The target is the chemotaxis protein CheW from a Clostridiaceae bacterium: MADQTSEAKKYLVFKLEEDEFGIEIGKISTIIEKDMEITRVPKQPAFLKGVINLRGEIIPVISLRLKFGLSDDVYNEDTRIIILKLDDLSIGLIVDSVAEVVELDDETTESVSNIAGEKSLEYLTGVGKADGRIITLLDLEKIVMLEESAT

The starting design is a 76-residue minibinder: SYYERALIGMSRRDFQRWIRAFLHHQYADYPDEEDHRDVEALIEAMGESRVSNRKLVRHLELLFGGAVERFFYLVN

The site has two main parts. A target loop running from Arg40 to Gln44 meets binder Tyr27, Phe64 and the acidic pair Asp35 and Asp38. Beside it, binder helix 4 lies across a largely hydrophobic surface that includes target Ile58, Pro60, Leu89 and Leu146. All structures and binding effects described here are predicted by computer, not measured at the bench.

## Candidate 1: Y27K

Y27K, in binder helix 2, ranks worse than the start. The tyrosine rests against target Pro42 and hydrogen-bonds to its backbone, while the lysine cannot be placed reliably. Losing the ring's grip on the proline is the likely cost.

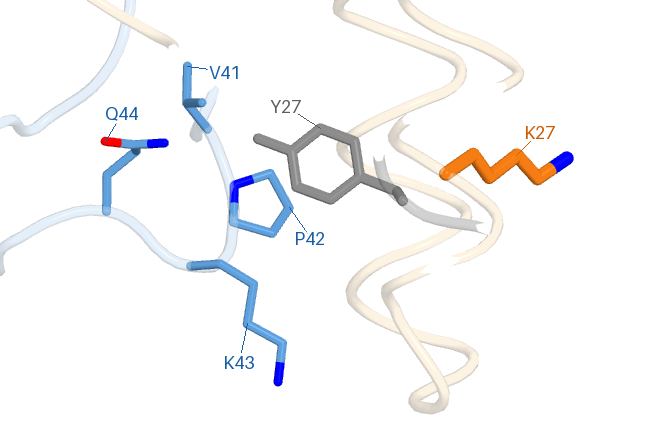
Y27K with target Pro42 and Lys43, showing the old side chain in gray, the new one in orange and target residues in blue. Only one of the repeated predictions is pictured each time, with dashes for its possible hydrogen bonds; some don't hold up in repeat predictions, and the text doesn't count them.

## Candidate 2: L63F

In helix 4, L63F leaves the ranking about where it was. Like leucine, phenylalanine touches target Leu48 and bonds through its backbone to Gln44, and it also reaches Val41, Val51, Pro60 and Leu146. However, binder Lys55 and His59 lose hydrogen bonds, which may cancel the gain.

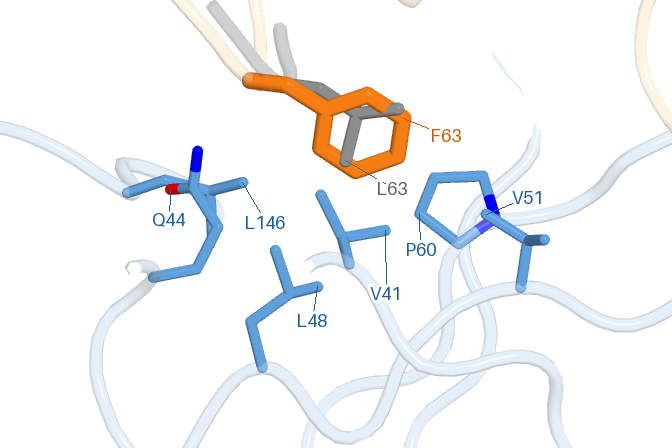
L63F among target Val41, Leu48, Val51, Pro60 and Leu146.

## Candidate 3: Y30L

Y30L, in the binder loop before helix 3, makes little difference. Leucine meets target Pro42 and Lys43 just as tyrosine does, suggesting that no ring is needed here.

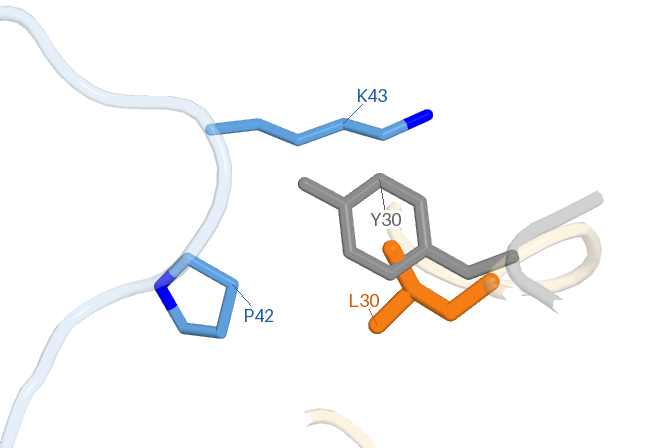
Y30L beside target Pro42 and Lys43.

## Candidate 4: Y30F

Removing only the hydroxyl, with Y30F, also ranks level with the start. Phenylalanine keeps the contact with target Lys43 and gives up Pro42 at no apparent cost.

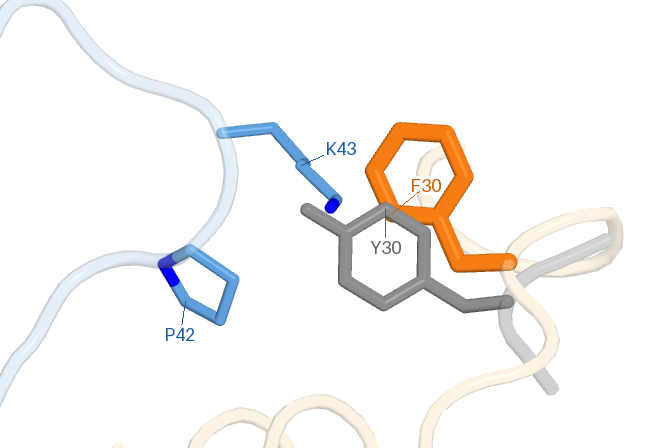
Y30F with target Pro42 and Lys43.

## Candidate 5: K55Y

With K55Y in helix 4, the design is far more likely to bind, by the model. Lysine forms a salt bridge with target Glu57 and a hydrogen bond to Ser90. Tyrosine lies against target Glu57, Ile58, Asp88 and Leu89, and hydrogen-bonds to the backbone of Ile58 and Ser90, taking over those bonds from binder His59.

A broad ring with a polar tip seems to suit this spot better than a flexible charge, since it can both cover nonpolar surface and satisfy backbone groups. This becomes the running best.

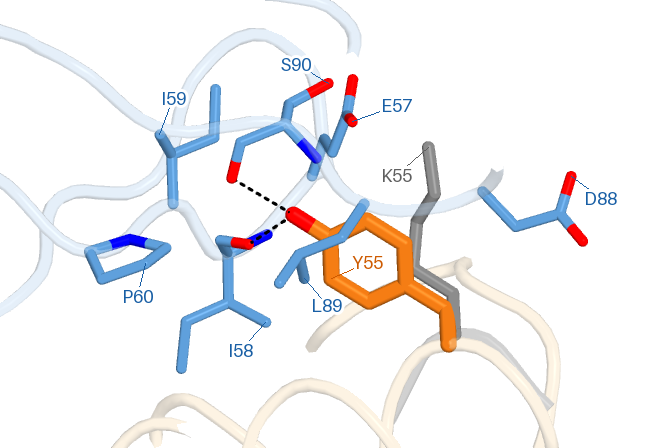
K55Y among target Glu57, Ile58, Asp88, Leu89 and Ser90.

## Candidate 6: F64T

F64T, further along helix 4, ranks far worse than the running best. Phenylalanine sits against target Val41, whereas the threonine's position is uncertain. A small, polar side chain that is less comfortable in a helix probably cannot fill in for the ring.

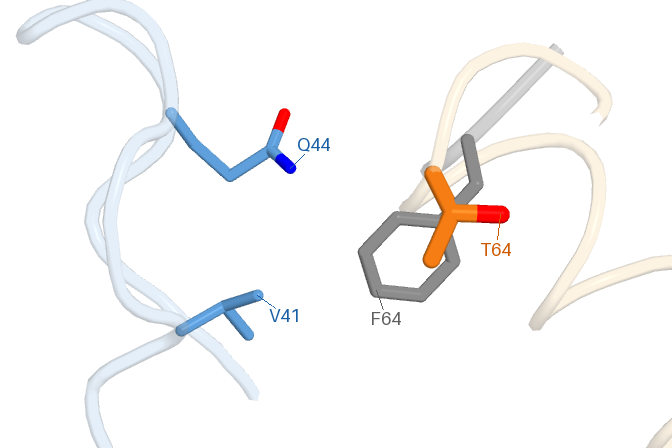
F64T near target Val41 and Gln44.

## Candidate 7: F64L

F64L keeps the position hydrophobic, yet it too ranks far worse. Leucine only grazes target Val41 and Gln44, and binder Ser49 loses its hydrogen bonds to the target backbone, though a few contacts appear elsewhere. Together, the two substitutions suggest that the ring's size and shape matter.

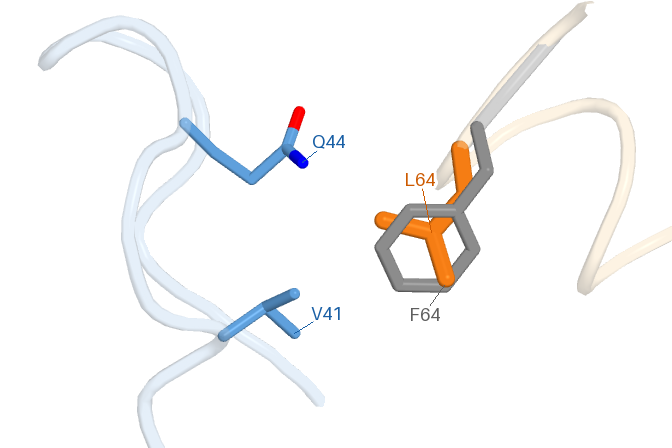
F64L beside target Val41 and Gln44.

## Candidate 8: L62Y

The helix 4 mutation L62Y ranks better. Tyrosine retains leucine's contacts with target Pro60, Leu89, Ile91 and Leu146, then extends to Val144 and hydrogen-bonds to its backbone. That extra reach plausibly helps, although other contacts shift too: binder His59 regains a hydrogen bond while Ser49 and Arg50 lose some. L62Y joins K55Y in the running best.

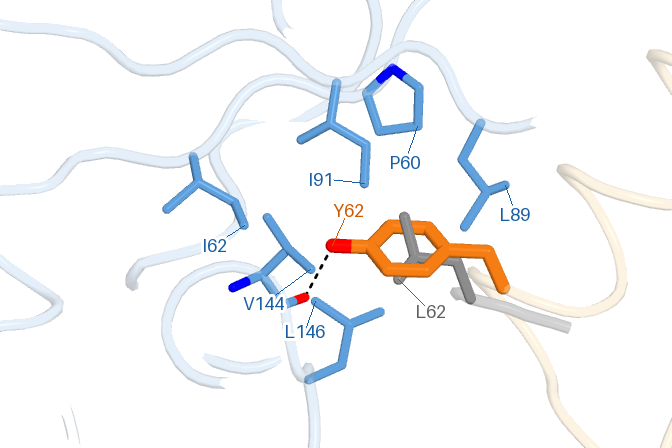
L62Y among target Pro60, Leu89, Ile91, Val144 and Leu146.

## Candidate 9: Y30W

Back in the loop, Y30W has no real effect on the ranking. Tyrosine touches target Lys43, while tryptophan makes no lasting contact with the target, so this position appears to contribute little.

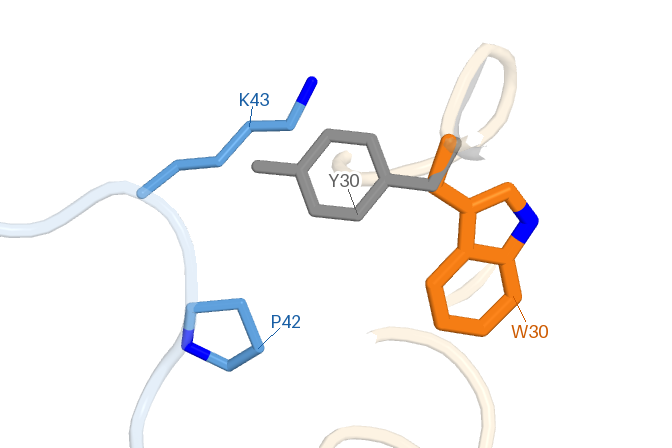
Y30W near target Pro42 and Lys43.

## Candidate 10: Y55L

Y55L makes the design much less likely to bind, by the model. In the running best, tyrosine presses against target Ile58 and bonds to its backbone. Leucine does neither and touches only Glu57. Hydrophobic character alone seems insufficient, though this swap does not separate the ring's role from the hydroxyl's.

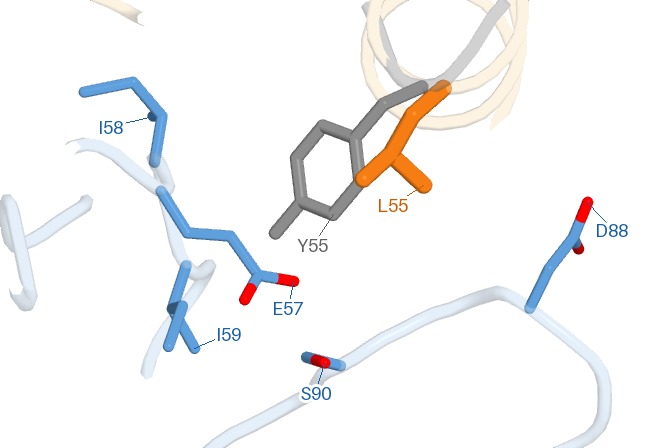
Y55L with target Glu57, Ile58, Asp88 and Ser90.

## Candidate 11: L63F

Tried again alongside K55Y and L62Y, L63F ranks far worse. The ring adds target Val41 and Val51 to leucine's contacts, but binder Phe64 loses the former and binder Leu42 loses the latter. In this setting, the larger side chain may be displacing useful neighbors.

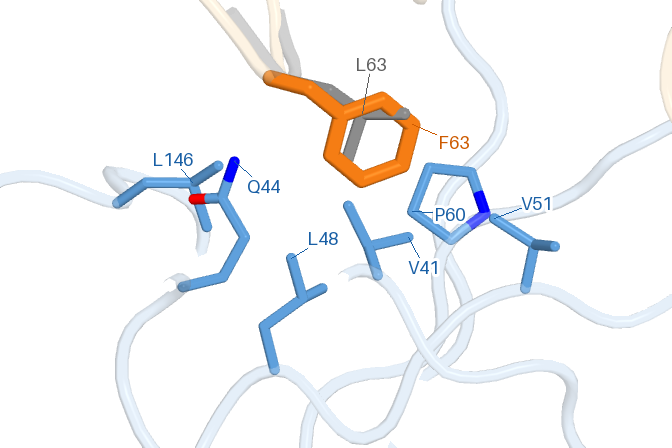
L63F with target Val41, Gln44, Leu48, Val51 and Pro60.

## Candidate 12: H59L

H59L, between the two new tyrosines on helix 4, ranks better. Histidine contacts target Pro60 and Leu89 and hydrogen-bonds to the Ser90 backbone. Leucine drops that bond, keeps both contacts and adds Ile58, while binder Tyr55 picks up target Glu57 and Leu89.

On this greasy patch, a good nonpolar fit appears to be worth more than the hydrogen bond. The running best now carries K55Y, L62Y and H59L.

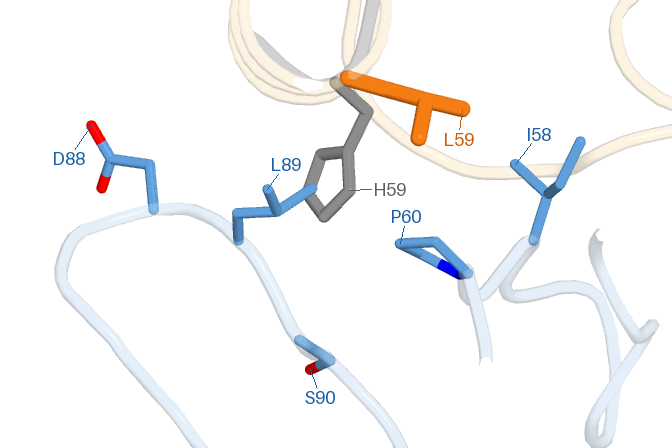
H59L among target Ile58, Pro60, Leu89 and Ser90.

## Candidate 13: L63F

With binder Leu59 in place, L63F ranks about even with the running best. Leucine here offers only its backbone bond to target Gln44, to which phenylalanine adds contacts with Val41, Leu48, Val51 and Pro60. Binder Leu42 and Phe64 keep their partners this time, which may be why the penalty disappears. The added contacts bring no clear benefit, so Leu63 stays.

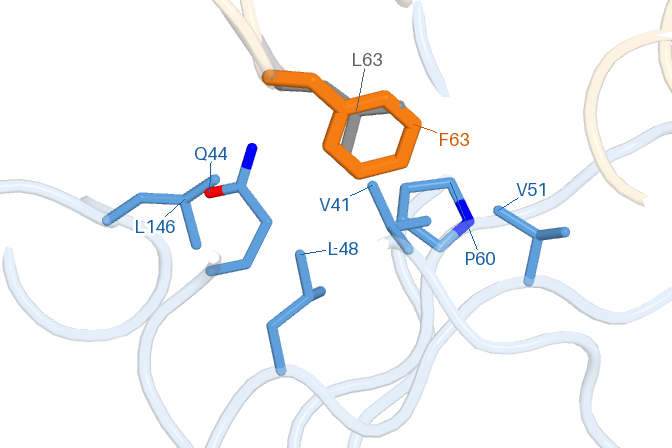
L63F beside target Val41, Leu48, Val51 and Pro60.

## Candidate 14: V39E

The ranking hardly moves with V39E in helix 3. Valine leans on target Pro42, which glutamate merely brushes. Other binder residues also cover that proline, perhaps making this contact dispensable.

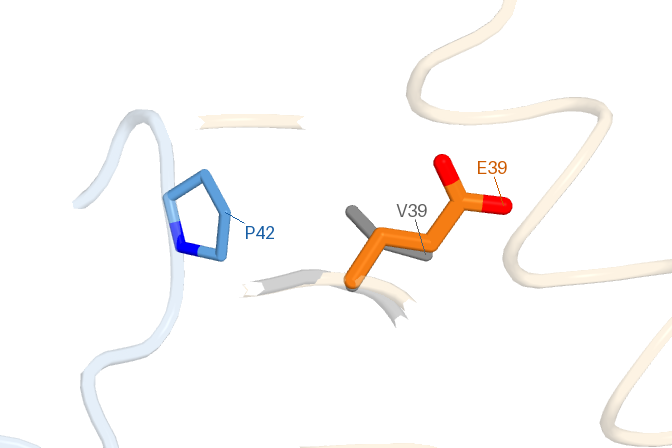
V39E next to target Pro42.

## Candidate 15: Y30V

Y30V is about as likely to bind as the running best, by the model. Valine preserves the loop's contact with target Lys43. Binder Asp35 loses its salt bridge to that lysine without an evident penalty.

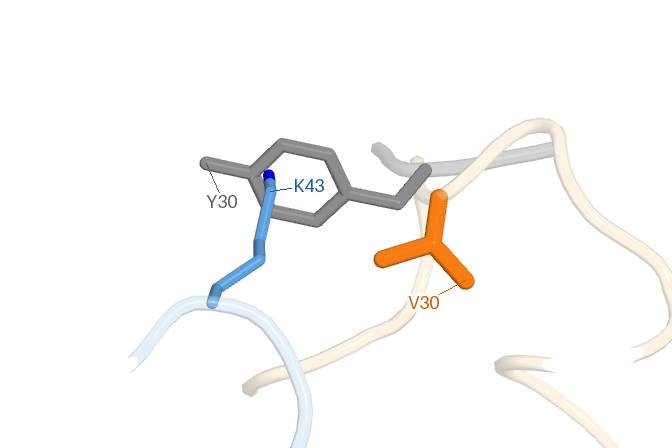
Y30V next to target Lys43.

## Candidate 16: E34Q

Neutralizing a helix 3 charge with E34Q leaves the ranking essentially unchanged. Glutamate's salt bridge to target Arg40 gives way to a glancing contact. Binder Asp35 and Asp38 also pair with that arginine, so a further acid may be redundant.

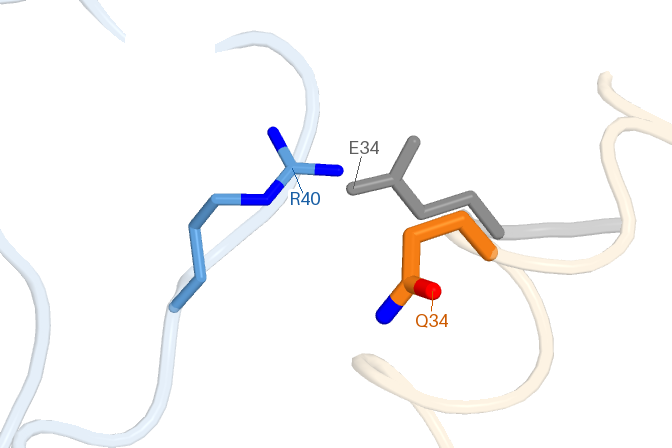
E34Q beside target Arg40.

## Candidate 17: L63W

L63W ranks worse. Tryptophan keeps the backbone bond to target Gln44 and gains Val41 and Val51, but misses Leu48 and Pro60, which phenylalanine reaches. Binder Arg54 also loses touch with target Asp88. The double ring may be too bulky to settle here, although the contacts do not establish that.

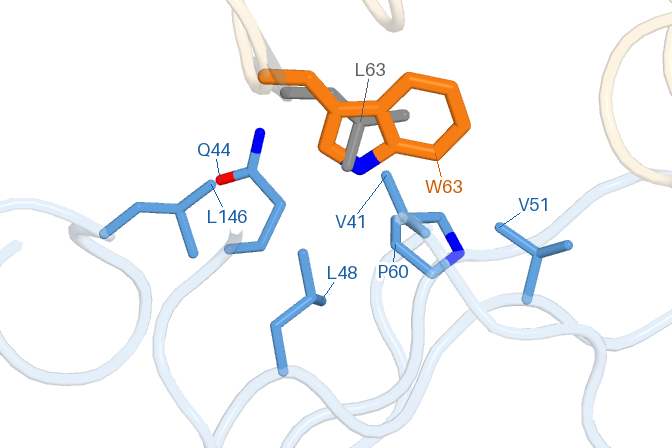
L63W among target Val41, Gln44, Leu48, Val51 and Pro60.

## Candidate 18: R37E

R37E reverses a charge on helix 3 and ranks about the same. Neither side chain holds a steady contact with the target, which fits the lack of effect.

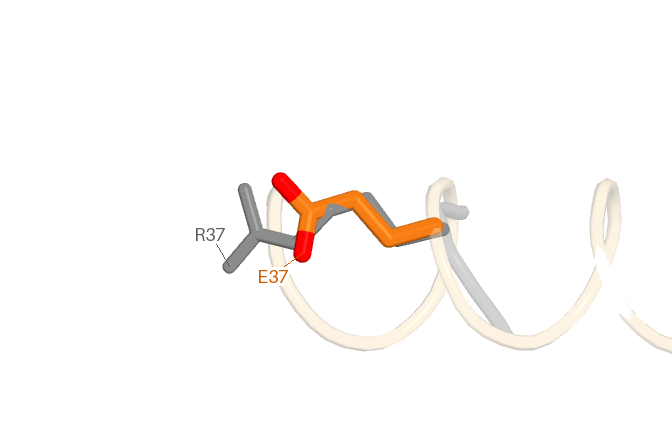
R37E, with no target residue close enough to be drawn.

## What the target wants

The best design overall carries K55Y, H59L and L62Y, ranks far better than the start and has a confidently predicted interface: SYYERALIGMSRRDFQRWIRAFLHHQYADYPDEEDHRDVEALIEAMGESRVSNRYLVRLLEYLFGGAVERFFYLVN

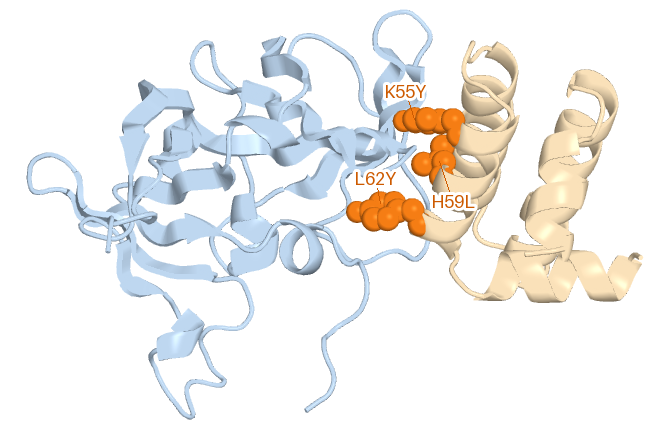
The final complex, with the target in pale blue, the binder in pale orange and the side chains that differ from the start as orange spheres.

The predictions favor a helix 4 that covers the target's hydrophobic surface and reaches the backbone groups around it. That means tyrosines at binder positions 55 and 62, bonding to the backbone of target Ile58 and Val144 respectively, with a nonpolar leucine at 59 between them. At the target loop, they favor keeping binder Tyr27 against Pro42 and binder Phe64 against Val41.

Binder position 30 accepts varied side chains, and the single changes at 34, 37 and 39 are tolerated. Binder Asp35 and Asp38 complement the target loop's positive charge, but their importance is untested.

The model disfavors trading away the rings at binder positions 27, 55 and 64, and it gives no reason to enlarge Leu63. Bigger residues there touch more of the target, yet rank level at best and far worse at worst.